Q: How does a binder grip a surface where greasy side chains sit among acidic ones? The target is an ester cyclase from the Terrabacteria group, and the binder is a nanobody.

Target: MSTEENKDLVQRYIATWNSGDLEGMAEFWSPDMVHHTRMGSHGFESVLTIVSDFMRAFPDLRFTIEDILADGDRVATRMTATGTHTGSYMGKEATGNKVSCSVFGVARVQDGKLVEHWGVTDELHLMEQVGLVPEEYLAAMA

Starting nanobody: DVQLQASGGGSVQAGGSLRLSCVASQNGIFRILAGWYRQVPGSQRERVALIILGDIYYAGSVEGRFTISRDNAKNSIYLQMNNLKPEDSAVYYCRAKNFDEYWGQGTQVTVSS

Folding the sequences together gives this model.
Amino acid sequence: MSTEENKDLVQRYIATWNSGDLEGMAEFWSPDMVHHTRMGSHGFESVLTIVSDFMRAFPDLRFTIEDILADGDRVATRMTATGTHTGSYMGKEATGNKVSCSVFGVARVQDGKLVEHWGVTDELHLMEQVGLVPEEYLAAMA
Amino acid sequence: DVQLQASGGGSVQAGGSLRLSCVASQNGIFRILAGWYRQVPGSQRERVALIILGDIYYAGSVEGRFTISRDNAKNSIYLQMNNLKPEDSAVYYCRAKNFDEYWGQGTQVTVSS
Repeated sequence: MSTEENKDLVQRYIATWNSGDLEGMAEFWSPDMVHHTRMGSHGFESVLTIVSDFMRAFPDLRFTIEDILADGDRVATRMTATGTHTGSYMGKEATGNKVSCSVFGVARVQDGKLVEHWGVTDELHLMEQVGLVPEEYLAAMA
Repeated sequence: DVQLQASGGGSVQAGGSLRLSCVASQNGIFRILAGWYRQVPGSQRERVALIILGDIYYAGSVEGRFTISRDNAKNSIYLQMNNLKPEDSAVYYCRAKNFDEYWGQGTQVTVSS
């Protein structure tokens, strides 16, 4: 696929995320996909859990693509994720707080599917907004 | 509430066959991820056969002998087990995963020498 077709695929995938359609999102994933995070490598089943946990914690989760770049079979995105903390997140019960954080990722596309992904969520910023960062660390970072 | 009801287990001699069935109480439960797992007492539950969207995967120990299938119209998945061996004896559990994860109650398979 061309780089423009690969960018289009990722844009359609993000739009499906924004509609809350988990089954539609899973159709973009290769069953043999590998997703990389700070917690290690994750296969299809683990990604289903990760996505479901986020959608449960932030049912109104929405991504805005700020930058999208493609080269070869790779698509890079810089995104802003927004939502409302209305479900459990990392053991923290719902606060009702609105949250916003940066999300960066690189997706590898093959045969019209997402086959590999490296993702970084600004988790510190997210944790700050739901009260999971001890006050002494917040003061030190100011 | 979504419920998975597993059935079709029993006792057979080595070399025999069994067909397991699992019925979901709601439509669409098996569409993303569906499968069969098995467990012997004292061991972890192990994957036997899995359907992910349209692709099928088998544990090496059962490949060529077991066949998983899905019938969306009947909200069911099946496991045809041929050429059964004593080491196939276990409780077999069906599984589905989408937004939530669902497990059947289990059905016992016992294969005698």

A: It has to cover nonpolar groups without stranding charges away from water. This mostly helical site mixes Leu22, Phe44 and Leu48 with Glu23, Glu27, Asp32 and Glu45. Numbering runs sequentially along each chain, not by an antibody scheme. All structures and binding changes here are a model's predictions, not measurements.

Q: What does the first round's swap, L53M in CDR2, do?

A: It is predicted to bind more tightly than the start, and becomes the working design. Met53 rests against the target's Ala26, Glu27 and Phe44, just as leucine does. The unbranched side chain may fit more comfortably, but the contacts alone don't explain the gain.

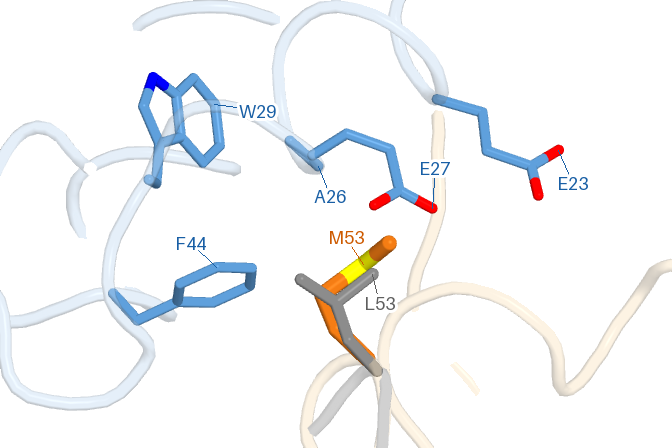
L53M, with the old side chain gray, the new one orange, and target residues including Ala26, Glu27 and Phe44 blue. These views use one predicted model apiece and draw its polar contacts as dashes; the text counts only contacts that most of the models share.

Q: And Y57R, in the same loop?

A: This scores above the working design and is kept. Tyr57 lies against the target's Pro31 and hydrogen-bonds to Asp32. Arginine gives up the proline contact but forms a salt bridge with Asp32, so charge pairing seems to be worth more here than the ring's packing.

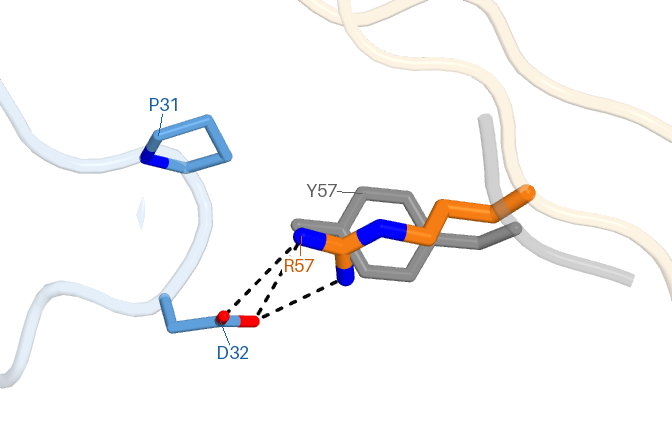
Y57R beside the target's Pro31 and Asp32.

Q: What about N98R in CDR3?

A: Predicted binding is about the same, so asparagine stays. Asn98 only grazes the target's Leu22, Leu48 and Ser52, whereas arginine reaches Glu23 for a salt bridge. That acid already pairs with the binder's Arg31, which may be why another partner adds little.

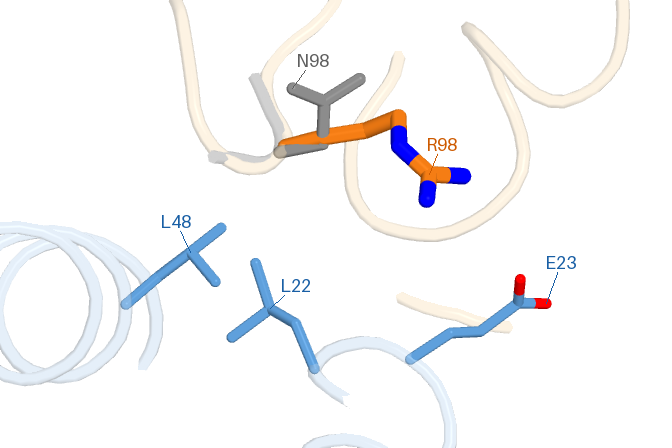
N98R with the target's Leu22, Glu23 and Leu48.

Q: And N98D at that position?

A: It scores far below the working design. Asp98 puts a negative charge near the target's Glu23, and repulsion is the likely cause. Salt bridges appear elsewhere, but the binder's Ile32, Met53 and Lys97 lose their packing against the target's Leu22, Ala26 and Thr49, respectively.

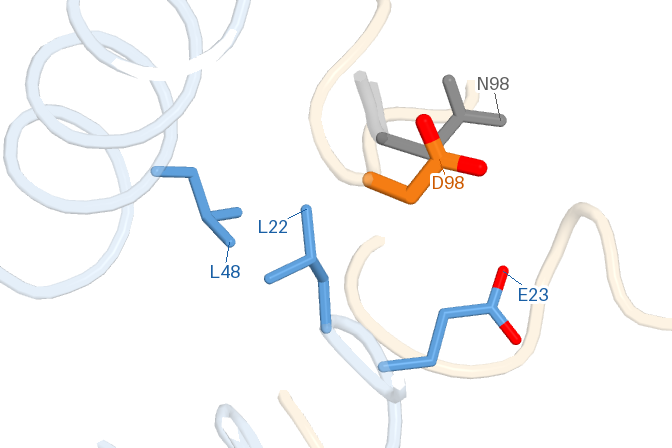
N98D with the target's Leu22, Glu23 and Leu48.

Q: How do K97F, N98R and E101D fare together in CDR3?

A: The variant is predicted to bind much more weakly. Phe97 lies against the target's Leu48, Thr49 and Ser52, but lacks lysine's hydrogen bond to Thr49 and its contact with Glu45. Arg98 pairs with the target's Glu23, and the shorter Asp101 no longer sits close to the like-charged Glu45. N98R alone is neutral, so suspicion falls on the other swaps or on the combination.

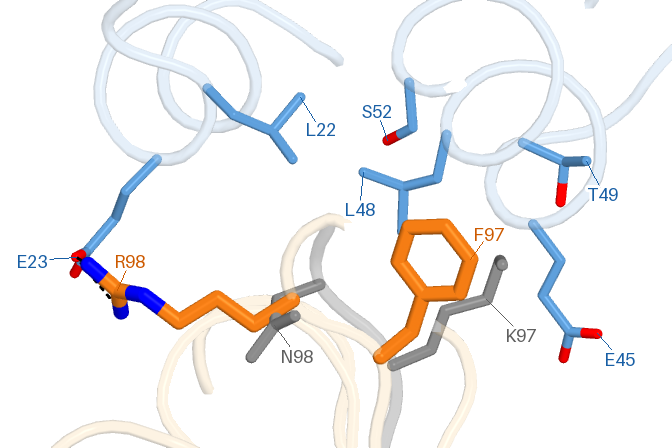
K97F and N98R among target residues including Glu23, Glu45, Leu48 and Thr49.

Q: What happens with I32Q in CDR1?

A: It falls far below the working design, and the model cannot place it reliably on the target. Ile32 nestles among the target's Leu22, Glu23, Phe44 and Leu48. A polar amide in that largely greasy spot would probably shed water without finding good replacement hydrogen bonds.

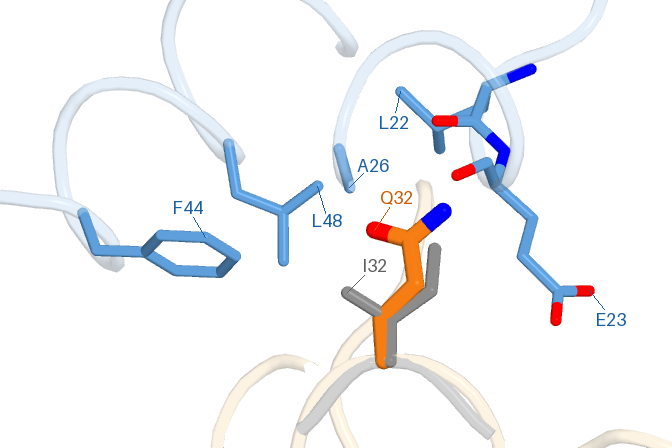
I32Q laid onto the earlier design's pose, near the target's Leu22, Phe44 and Leu48.

Q: And K97F by itself?

A: Much weaker binding is predicted. The ring keeps contact with the target's Leu48 and Thr49, but the Thr49 hydrogen bond and the Glu45 contact go, along with some packing in each of the binder's loops. This swap alone is thus enough for a large drop, plausibly because those polar neighbors need a hydrogen-bond donor.

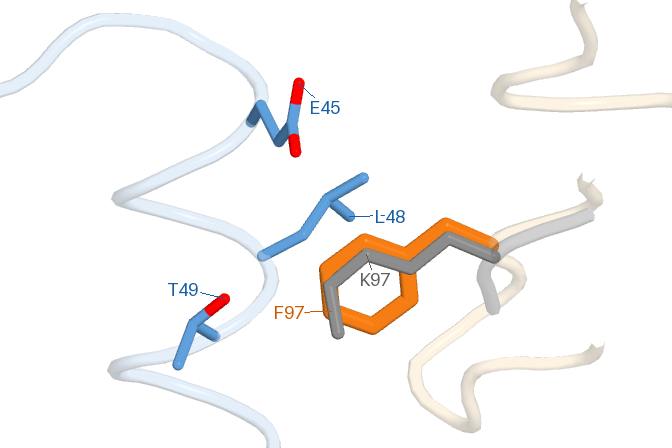
K97F with the target's Glu45, Leu48 and Thr49.

Q: What comes of I52S, M53I and R57V, all in CDR2?

A: Together they score far below the working design. The binder's Ser52 still touches the target's Phe44 but loses Pro31, Ile53 loses Phe44, and Val57 cannot make the salt bridge to the target's Asp32. The binder's Asp55 now sits near that acid, and Lys97 lets go of Thr49. Packing and charge pairing suffer together, so no single swap can be blamed.

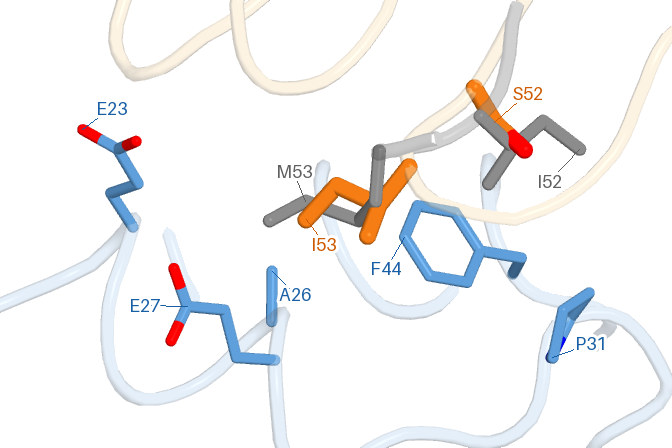
M53I and I52S near target residues including Ala26, Glu27, Pro31 and Phe44.

Q: Next, G54R in CDR2 with R95K and N98R in CDR3?

A: This combination is predicted to bind more tightly, and all three swaps enter the working design. Where Gly54 has no lasting contact, arginine forms a salt bridge with the target's Glu27, despite also approaching the target's positive Lys113. Lys95 preserves arginine's pairing with the target's Glu45, and the binder's Lys97 now pairs with it too. Arg98 only skims the surface this time. The new salt bridges are a plausible source of the gain, but neither G54R nor R95K is tested alone.

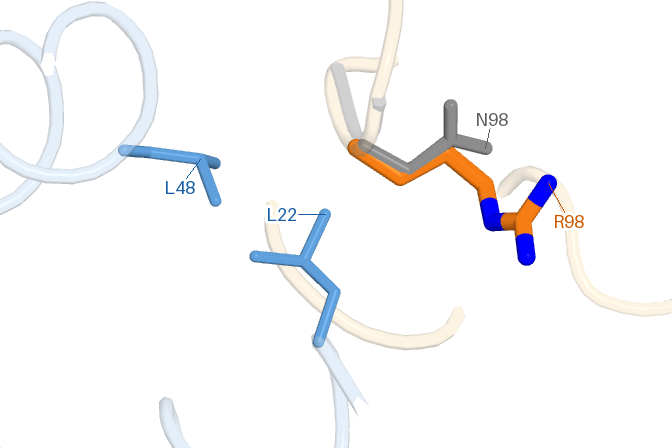
N98R beside the target's Leu22 and Leu48.

Q: How does K97F do on this background?

A: It scores below the new working design. Phe97 covers the target's Leu48, Thr49 and Ser52, at the cost of both the Glu45 salt bridge and the Thr49 hydrogen bond. The binder's Ile32 also slips off Phe44. Again, nonpolar contact appears to be a poor substitute for polar bonds here.

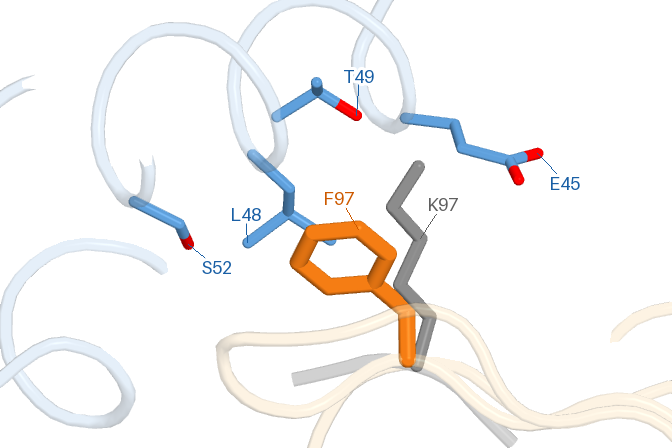
K97F with the target's Glu45, Leu48, Thr49 and Ser52.

Q: And K97H?

A: There is no real change in predicted binding, and lysine stays. His97 hydrogen-bonds to the target's Glu45 and Thr49 while resting against Glu45 and Leu48. Set beside phenylalanine, this suggests that a ring is acceptable and a full positive charge is optional, provided the side chain can make hydrogen bonds.

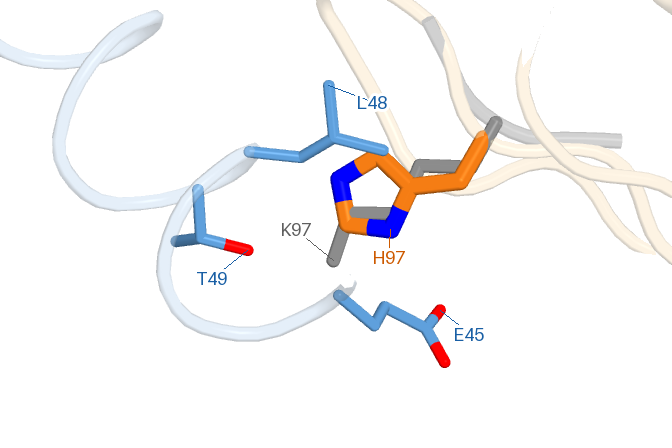
K97H with the target's Glu45, Leu48 and Thr49.

Q: What about D55V in CDR2?

A: The variant is predicted to bind more weakly. Aspartate and valine both touch the target's Pro31, so the contacts offer no explanation. Aspartate often suits tight turns better than branched valine does, but an effect on loop shape is only a guess.

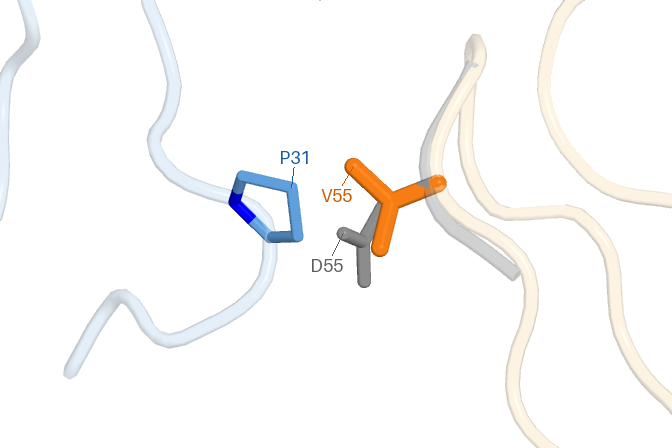
D55V beside the target's Pro31.

Q: And R31D in CDR1, with I52W and R57K in CDR2?

A: That scores far below the working design, with no dependable pose from which to read new contacts. The binder's Arg31 pairs with the target's Glu23, so aspartate could turn attraction into repulsion. Tryptophan may be too bulky for Ile52's place against the target's Pro31 and Phe44, while Lys57 at least retains a charge suited to Asp32. Their separate effects are unknown.

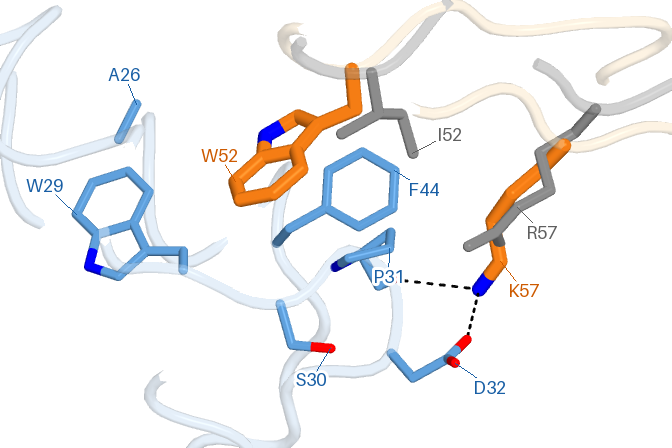
I52W and R57K near target residues including Pro31, Asp32 and Phe44.

Q: What do K95R, K97F and F99L do in CDR3?

A: Predicted binding is weaker. Arg95 keeps the salt bridge to the target's Glu45, while Phe97 again forfeits lysine's polar bonds. The binder's Phe99 spreads across the target's Leu22, Ser52, Met55 and Arg56; leucine packs against only Ser52, though the backbone hydrogen bond to Arg56 survives. K97F alone also lowers predicted binding on this background, so the cost of the smaller side chain at 99 is unclear.

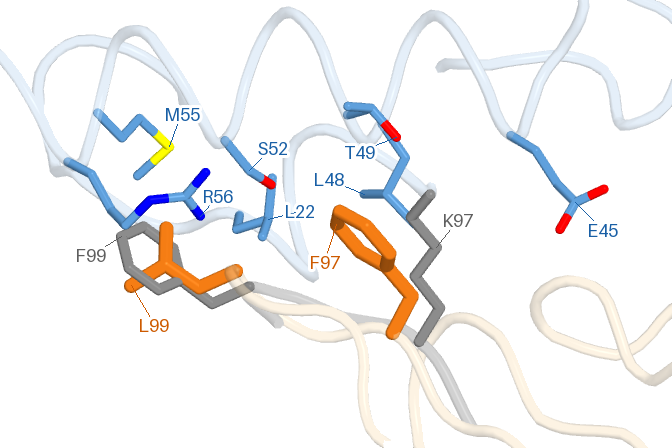
F99L and K97F among target residues including Leu22, Thr49, Ser52, Met55 and Arg56.

Q: And I56P in CDR2?

A: It scores about level with the working design and is not carried forward. Neither isoleucine nor proline makes a consistent contact with the target, and the loop apparently tolerates the stiffer backbone.

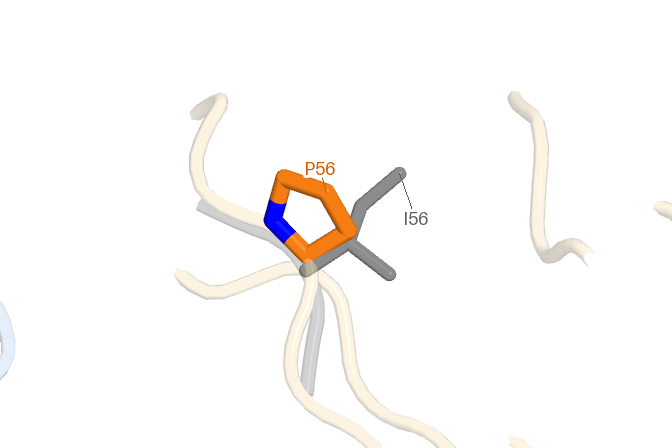
I56P, with no target residue close enough to be drawn.

Q: What about R31Y in CDR1, with M53Y and R54K in CDR2?

A: These are predicted to bind far more weakly, and the model settles on no trustworthy pose. Tyr31 cannot reproduce arginine's salt bridge with the target's Glu23. Tyr53 may crowd methionine's space by Ala26, Glu27 and Phe44, and Lys54 keeps the charge but has less reach toward Glu27. Any of them could contribute.

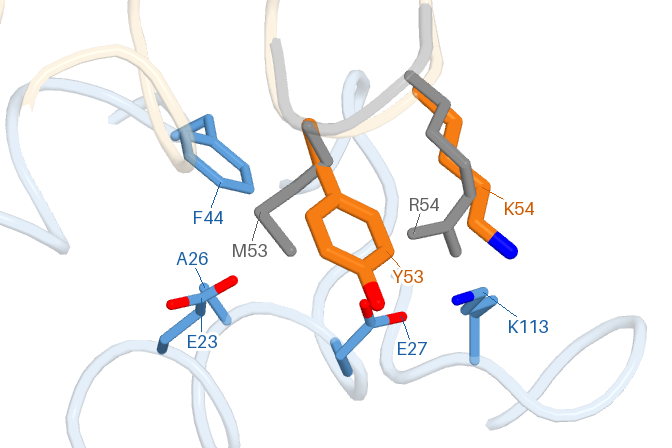
M53Y and R54K laid onto the earlier design's pose, near target residues including Ala26, Glu27, Phe44 and Lys113.

Q: Which design comes out best overall?

A: The one carrying L53M, G54R, Y57R, R95K and N98R. It scores far above the start, and its interface is modelled with confidence.

Final nanobody: DVQLQASGGGSVQAGGSLRLSCVASQNGIFRILAGWYRQVPGSQRERVALIIMRDIRYAGSVEGRFTISRDNAKNSIYLQMNNLKPEDSAVYYCKAKRFDEYWGQGTQVTVSS

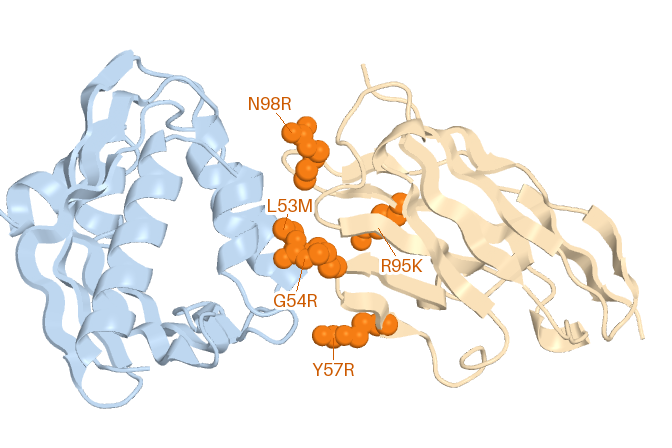
The whole final complex, with the target pale blue, the binder pale orange, and side chains that differ from the start as orange spheres.

Q: So what does this target want from a binder?

A: The predictions favor a nonpolar center flanked by partners for the target's acids. The binder's Ile32 covers the patch of Leu22, Phe44 and Leu48, with Ile52 and a flexible Met53 also meeting Phe44. Phe99 extends the packing to the target's Met55 and Arg56, and the binder's Asp100 pairs with that arginine.

Around this center, the favored design sets the binder's Arg31 against the target's Glu23, Arg54 against Glu27, Arg57 against Asp32, and Lys95, Lys97 and the framework's Arg47 against Glu45. Of these, only Arg57 shows a gain in isolation. Binder position 97 does best with a side chain that hydrogen-bonds to Thr49, either lysine or histidine, while 56 accepts proline and 98 takes asparagine or arginine.

On the binder, the predictions argue against polar glutamine at 32, valine at 55, phenylalanine at 97 and an acid at 98. Removing Arg31, adding bulk at 52 or 53, and shrinking 52 also look risky, though that evidence comes only from combined swaps.